# Fitting a minibinder to the helical surface of Avd

The surface this binder covered was mostly helical, with a short stretch of loop at one edge. It mixed aromatic and other hydrophobic side chains with polar groups and charges of both signs. It belonged to Avd, a protein of bacterial diversity-generating retroelements, and the binder was a three-helix miniprotein of 66 residues.

Target sequence: MWRSVLSGTRGFVLWQKAEDFTEYLFPIIDRFPKHEKFALCSQIKNTCYEVLKLIIRTNKSRQKTPGLYEIDTQLEMLRWLIRHSHRRKYLSHHSYETDAKRVDELGCIVGGLLKGS

Starting binder sequence: MITEEQKQKAVELALKFMELIRNGASEEEEDEAYDASYKFLKENGFSNEESTEMYALARKELARRQ

Structure prediction before any mutation:
Amino acid sequence: MWRSVLSGTRGFVLWQKAEDFTEYLFPIIDRFPKHEKFALCSQIKNTCYEVLKLIIRTNKSRQKTPGLYEIDTQLEMLRWLIRHSHRRKYLSHHSYETDAKRVDELGCIVGGLLKGS
Amino acid sequence: MITEEQKQKAVELALKFMELIRNGASEEEEDEAYDASYKFLKENGFSNEESTEMYALARKELARRQ
């Protein structure tokens, strides 16, 4: 499995928290109605995978800033998808609140990395 | 079969949604764009794999427009 691919403490934290969130989230969205399995659920999973892939690519890139902006964009999409899931009543208020906070935490880490790059 | 014109429209609609998200548009605008993209894919018979590819192309174009 991947080792931390971003240098520095913040980069390791970003990878760890993104991977942990993915592992936390997927069982929850797998419980959405069956008709969402290849629609909303697929979009959430693919966005999460894109975030993880971008973290790896950014670590290997000489210039970190473009990759960090791409991660931020994917986090904005993830935030929207989670909010949409809550509007559809697929997430309880408590689950939505937890998910939203975790996406915001990832965004804060990305923002910190942008300031230091 | 999915035509090239249908693919282009699918990418355009997905990209519109993604640009609205990037630019912080209203929730109503974002919702309408999401629904339009999703509805177009389903009404025109895009498989799940084809739909995923259209969103991937839109993500690539969004990154280019940074």

All structures here were predicted, and all binding outcomes were computed from them rather than measured. Each design was made from the best sequence so far, called the parent sequence, and compared with it.

## T to N at position 52

T to N at position 52, in the binder's third helix, greatly strengthened predicted binding. The starting binder could not be placed reliably on Avd, whereas this design settled into position with N52 just brushing the target's S42 and N46. An amide suits such polar neighbours, though contact this light does not explain so large a gain. The design became the parent sequence.

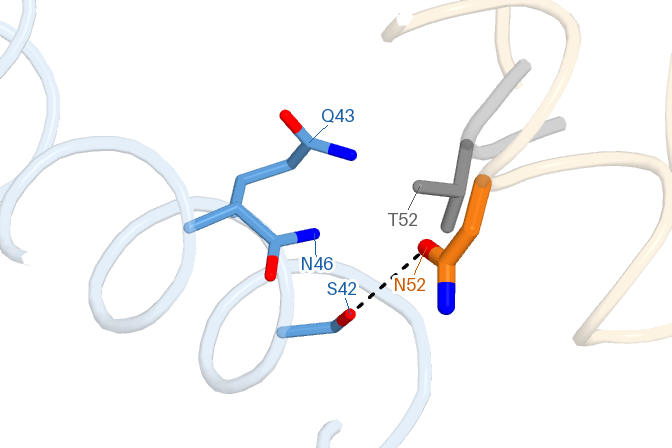
T to N at position 52, with the old side chain in gray, the new one in orange and the target's S42, Q43 and N46 in blue. Dashes in these pictures mark polar contacts in a single prediction; some don't hold up in repeat predictions, and the text doesn't count them.

## R to Y at positions 22 and 59

Against the target, the design with R to Y at positions 22 and 59 was predicted to perform far worse than the parent sequence. In the binder, R22 on the first helix had grazed Avd's T73, while R59 on the third had hydrogen-bonded to Avd's Q43, T47 and Q74. With both replaced, no dependable binding arrangement emerged. Tyrosine cannot reproduce arginine's fan of hydrogen-bond donors, which makes position 59 a plausible but unproven cause.

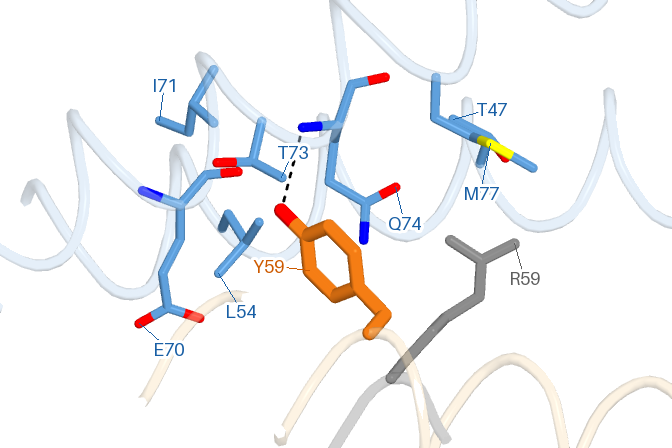
R to Y at position 59, with target residues including T47, E70 and Q74.

## D to F at position 31 and N to Y at position 48

Compared with the parent sequence, D to F at position 31 plus N to Y at position 48 came out far weaker in the prediction. The binder's D31, on the second helix, had formed a salt bridge with the target's R87, and its N48, on the third, had rested against the target's F38. The new design had no reliable placement. Removing the charge may have hurt, but the two effects could not be separated.

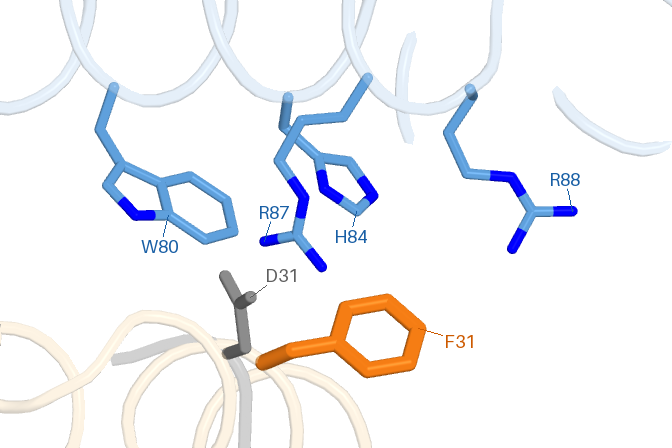
D to F at position 31, beside the target's W80, H84, R87 and R88.

## M to V at position 18 and Y to Q at position 38

Introduced together, M to V at position 18 and Y to Q at position 38 severely compromised the computed affinity. M18, on the binder's first helix, had packed against Avd's M77. Y38, on its second, had lain against Avd's A39 and Q43 and hydrogen-bonded to the latter. Both replacements were smaller and perhaps left gaps, although the complex was too uncertain to show this.

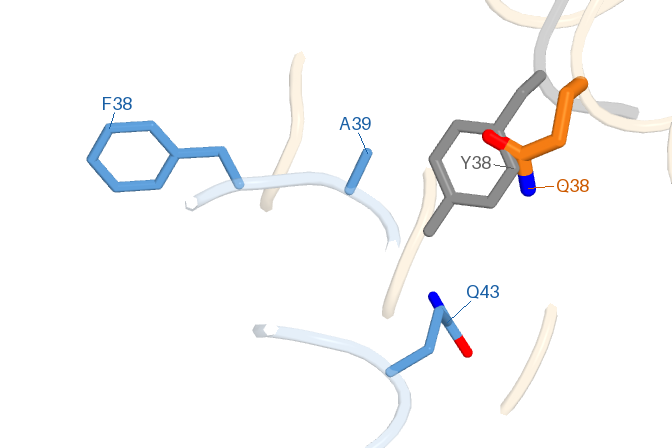
Y to Q at position 38, near the target's F38, A39 and Q43.

## A to K at position 63

A to K at position 63, in the binder's third helix, greatly weakened predicted binding. The alanine had sat against the target's E70, so a positive charge might have seemed a natural partner. Yet the lysine design found no convincing position on Avd, suggesting that small size mattered more here than charge.

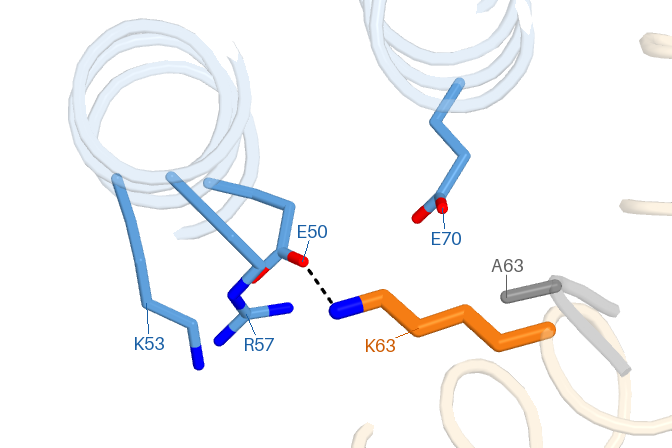
A to K at position 63, with the target's E50, K53, R57 and E70.

## L to M at position 62

The design with L to M at position 62 was predicted to perform far worse against Avd than the parent sequence. On the binder's third helix, leucine had skimmed the target's T73, and methionine only skimmed T73 and Q74. Elsewhere, the binder's Y34 gained packing with the target's H84, but its Y38 lost both packing and a hydrogen bond with the target's Q43. That distant loss may explain why a mild substitution cost so much.

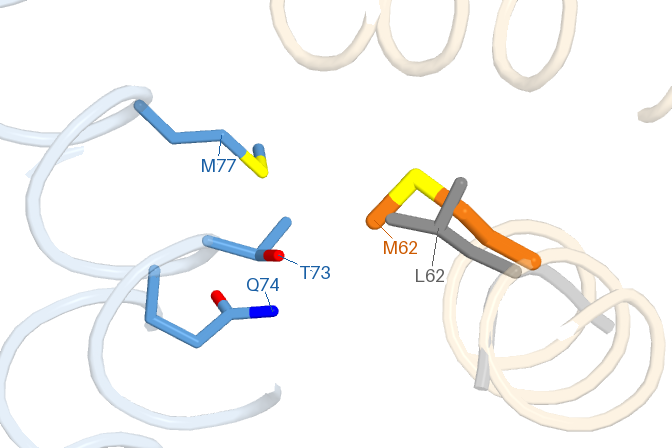
L to M at position 62, near the target's T73, Q74 and M77.

## D to E at position 31

Set against the parent sequence, D to E at position 31 gave stronger modelled binding. Glutamate kept the salt bridge to the target's R87, and added packing against its W80 and R87 and a hydrogen bond to its H84. The binder's R22 and Y34 also settled against Avd's T73 and H84, respectively. The extra methylene probably gave the same charge a more useful reach. This substitution was carried forward alongside N52.

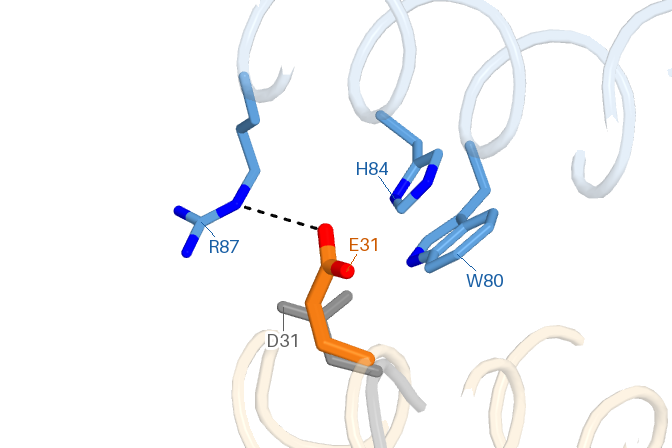
D to E at position 31, with the target's W80, H84 and R87.

## E to T at position 27 and L to I at position 62

With E to T at position 27 and L to I at position 62, predicted affinity fell sharply. On the binder's second helix, T27 still touched the target's R87 but could not keep glutamate's salt bridge. I62, like leucine, hardly met Avd's T73. The binder's R22 also lost its packing on T73, and its Q66 moved a hydrogen bond from the backbone of Avd's P66 to T73. The missing charge was one likely contributor.

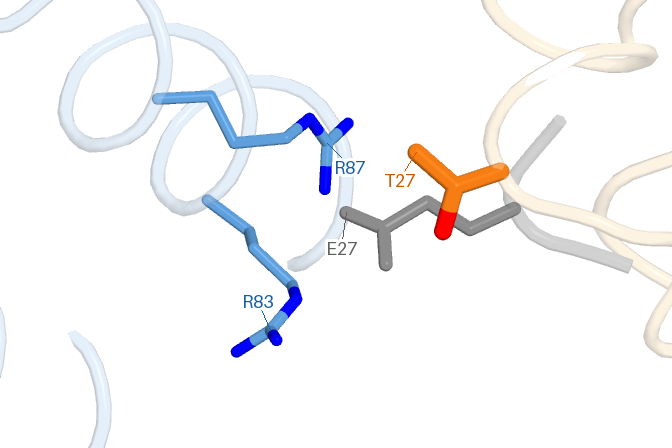
E to T at position 27, beside the target's R83 and R87.

## D to F at position 35

D to F at position 35, in the binder's second helix, weakened computed binding by a wide margin. It traded a salt bridge with the target's R88 for packing against its H84. The binder's E31 also lost its salt bridge to Avd's R87 and its contact with W80, and the binder's R59 lost its hydrogen bond to Avd's Q43. This arginine-rich patch appeared to prefer an acid to a hydrophobic ring.

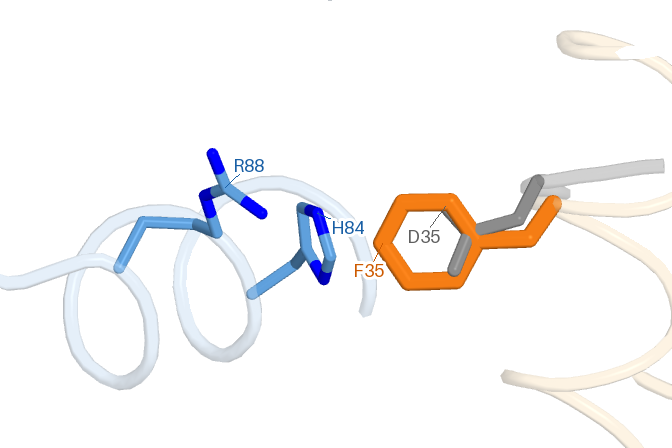
D to F at position 35, with the target's H84 and R88.

## Q to R at position 66

Against the target, the design with Q to R at position 66 was expected to perform worse than the parent sequence. This last residue of the binder still leaned on the target's Y69 but no longer hydrogen-bonded to the backbone of its P66. New polar contacts, including a salt bridge from the binder's R22 to Avd's E76, came with lost packing at the binder's I21, R22 and E31. The losses apparently outweighed the gains.

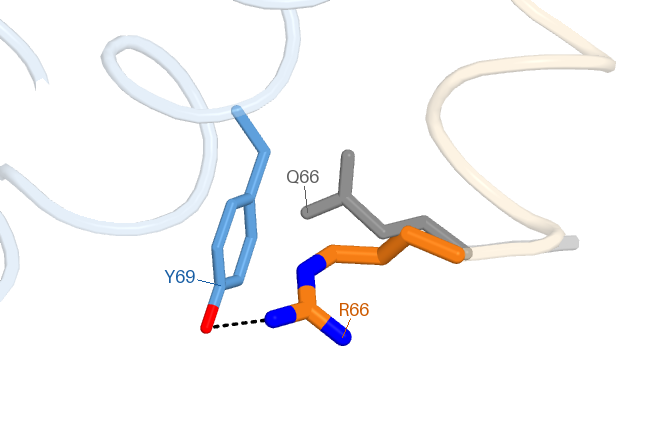
Q to R at position 66 near the target's Y69, with the old binder laid onto the new pose.

## E to I at position 30 and Y to H at position 55

Next to the parent sequence, E to I at position 30 plus Y to H at position 55 was roughly equivalent in predicted binding. I30, on the binder's second helix, kept glutamate's packing against the target's W80 but gave up its hydrogen bond, while the binder's E27 gained one to that tryptophan. On the third helix, H55 replaced tyrosine's packing against Avd's Q43 with a hydrogen bond. These exchanges may have balanced out, and neither substitution was kept.

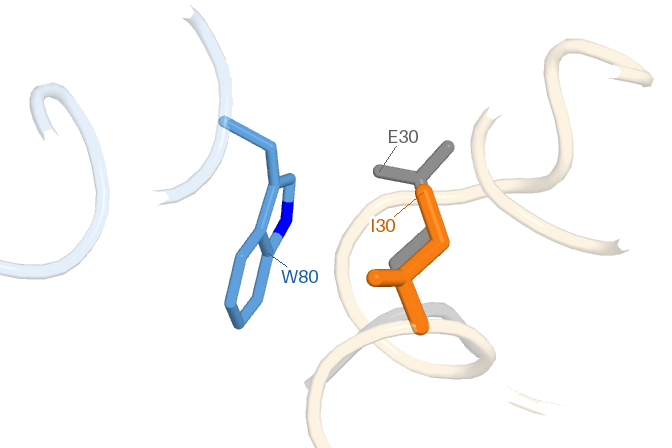
E to I at position 30, beside the target's W80.

## R to D at position 22

Introduced into the binder, R to D at position 22 lowered the modelled affinity. Aspartate hydrogen-bonded to the target's T73 where arginine had packed against it, and the binder's Q66 switched its hydrogen bond from Avd's P66 backbone to T73. A short acid may be a poor substitute for a long, positive side chain near the target's E76.

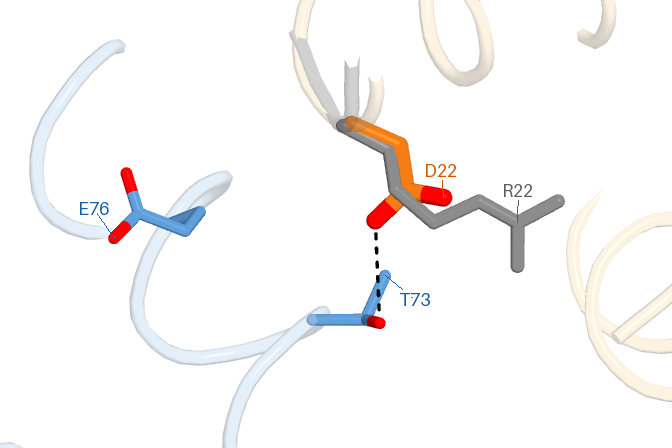
R to D at position 22, with the target's T73 and E76.

## R to Q at position 22

R to Q at position 22 in the binder weakened predicted binding. Glutamine only grazed the target's T73, and the binder's Q66 again left Avd's P66 for T73. Since a neutral residue also fell short, charge repulsion alone could not account for both results. Arginine's length or positive charge probably helped.

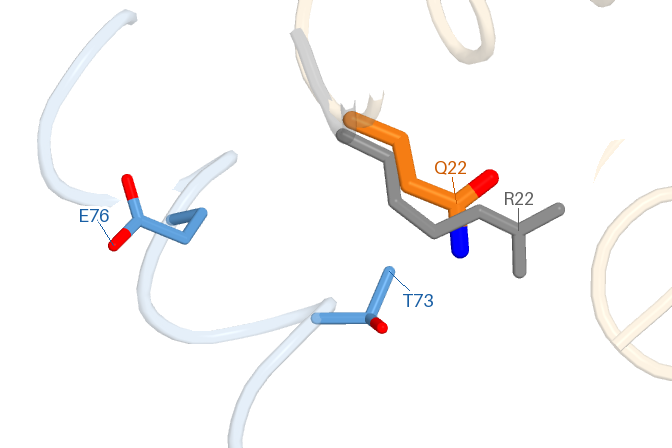
R to Q at position 22, with the target's T73 and E76.

## L to W at position 62 and A to H at position 63

The design with L to W at position 62 and A to H at position 63 was predicted to perform far worse than the parent sequence. Tryptophan covered the target's T73, E76 and M77, where leucine had made little contact. Histidine reached beyond alanine's partner, Avd's E70, to Y69 and T73, hydrogen-bonding to the latter. However, the binder's R22 lost its packing and its Q66 lost the backbone hydrogen bond. The added bulk may have disturbed the surrounding fit.

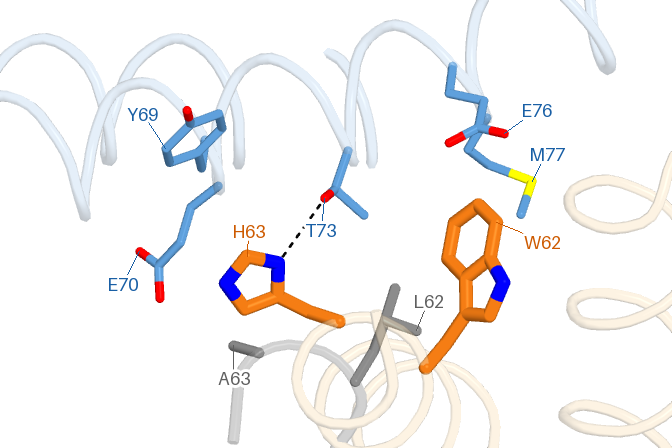
L to W at position 62 and A to H at position 63, with the target's Y69, E70, T73, E76 and M77.

## Y to Q at position 38 and L to Y at position 62

Relative to the parent sequence, Y to Q at position 38 plus L to Y at position 62 gave far weaker computed binding. The binder's Q38 scarcely reached Avd's A39 and Q43, losing tyrosine's packing and hydrogen bond, and its R59 lost a bond to Q43 as well. The binder's Y62 sat more firmly against Avd's T73 than leucine had. A loosened hold on Q43 was a plausible cause, though either substitution could have been responsible.

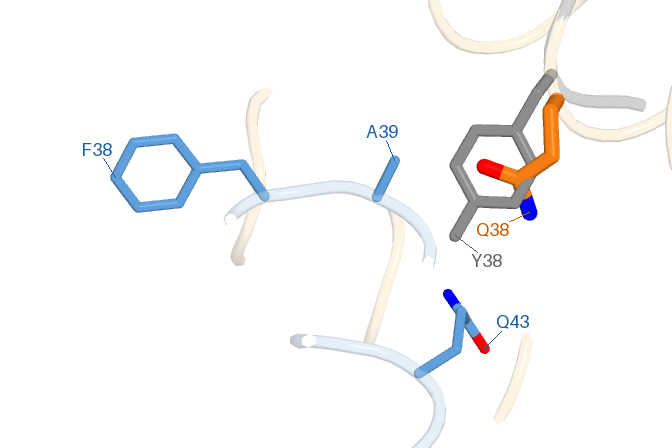
Y to Q at position 38, with the target's F38, A39 and Q43.

## N to W at position 48

Placed in the binder, N to W at position 48 severely reduced the expected affinity. Tryptophan lay against the target's F38, as asparagine had, and found no new partner. Farther away, the binder's R22 and Q66 lost their respective packing with Avd's T73 and hydrogen bond to its P66. The large ring may have shifted the binder, but the local contacts did not explain the drop.

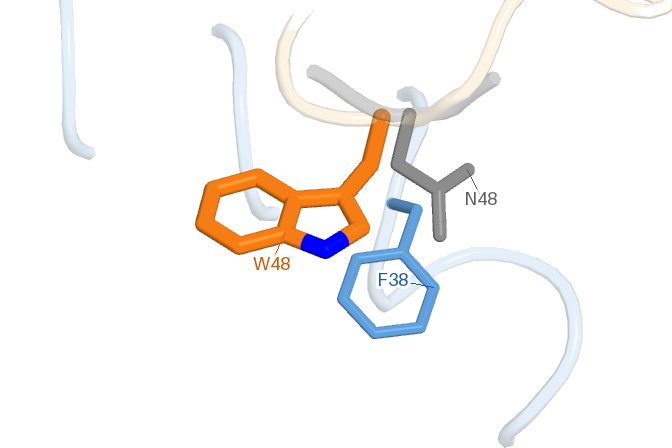
N to W at position 48, beside the target's F38.

## E to T at position 30 and N to F at position 48

E to T at position 30 together with N to F at position 48 strengthened predicted binding. Phenylalanine kept the contact with the target's F38 and extended it to S42. Threonine kept the packing against Avd's W80, with the binder's E27 taking over the hydrogen bond. The binder's Y38 gained a bond to the backbone of Avd's A39, while its E31 gave up W80 and packed against Avd's H84 instead of hydrogen-bonding to it.

Phenylalanine may have fitted where tryptophan was too large, but neither substitution was tested alone. Both were carried forward.

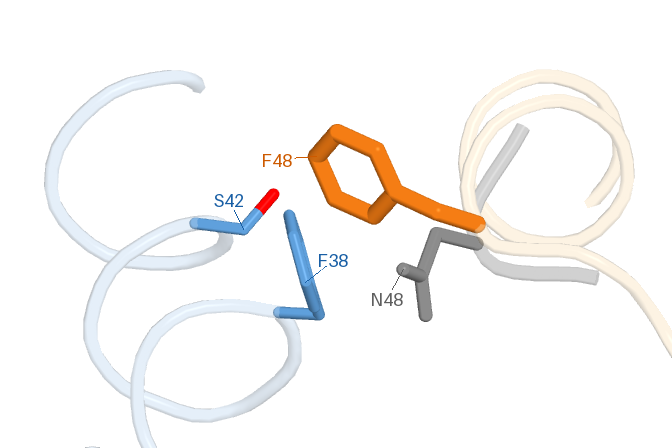
N to F at position 48, with the target's F38 and S42.

## A to K at position 63, with T30 and F48 in place

Against the target, the design with A to K at position 63 was predicted to perform far worse than the new parent sequence. Lysine added a salt bridge to alanine's contact with Avd's E70, but also came close to Avd's positively charged R57. The binder's R59 lost its hydrogen bond to the target's Q43. Repulsion and crowding probably outweighed the new ion pair.

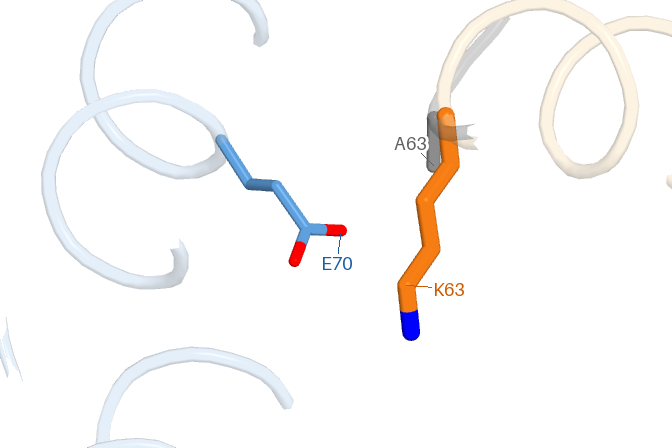
A to K at position 63, beside the target's E70.

## R to Y at position 59 and A to K at position 63

Compared with the parent sequence, R to Y at position 59 plus A to K at position 63 was far weaker in modelled binding. Tyrosine hydrogen-bonded to the target's E70 and lay against its Q74, and lysine again paired with E70. Gone were arginine's bonds to Avd's Q43, T47 and Q74, along with those from the binder's Y38 and Q66 to the target backbone. Engaging E70 seemed a poor exchange for that network, and neither substitution was kept.

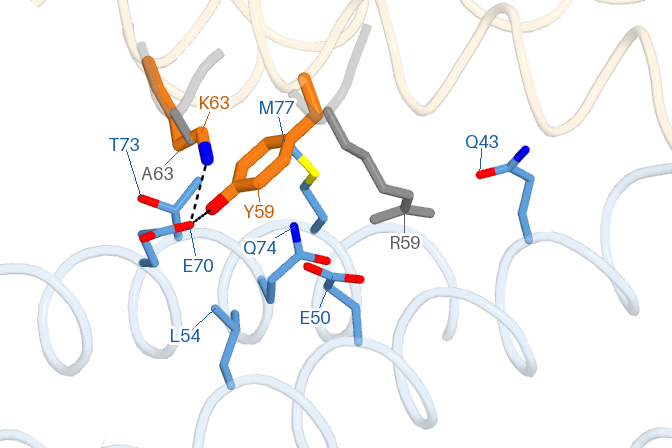
R to Y at position 59 and A to K at position 63, with target residues including Q43, E70 and Q74.

## The final design and what Avd wants from a binder

The best design combined E to T at position 30, D to E at position 31, N to F at position 48 and T to N at position 52. It was predicted to bind far better than the starting sequence, with a confidently modelled interface.

Final binder sequence: MITEEQKQKAVELALKFMELIRNGASEEETEEAYDASYKFLKENGFSFEESNEMYALARKELARRQ

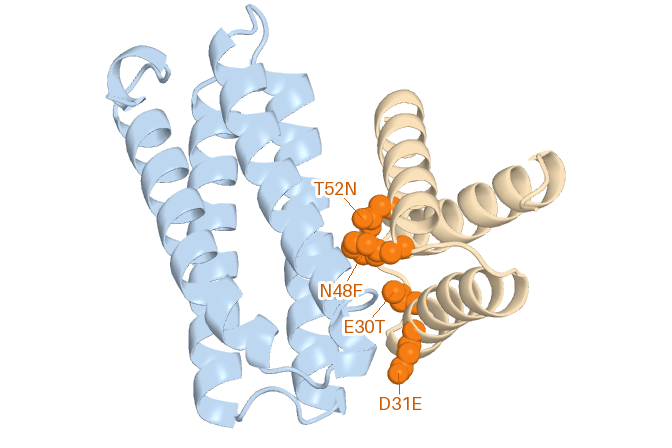
The whole final complex, with the target in pale blue, the binder in pale orange and the side chains that differ from the start as orange spheres.

The predictions favored a packed patch flanked by polar contacts. The binder's F17, M18, I21, T30 and Y34 covered the region around Avd's M77 and W80, with position 30 appearing fairly tolerant. Next door, the target's R83, H84, R87 and R88 were best met by acids at binder positions 27, 31 and 35, with glutamate preferred to aspartate at 31.

Around Avd's Q43, the favored binder used tyrosine at 38 for both packing and hydrogen bonding, a ring at 55 and arginine at 59 as a versatile donor. Asparagine at 52 ended up hydrogen-bonded to the target's S42 and N46, and phenylalanine at 48 rested on the target's F38. Toward the other end, the predictions preferred the binder's original R22, L62, A63 and Q66.

They argued against removing the acids that faced Avd's arginines, putting tryptophan at binder position 48, or adding bulk at 62 and 63. An extra local contact often came with weaker predicted binding when established contacts were lost elsewhere.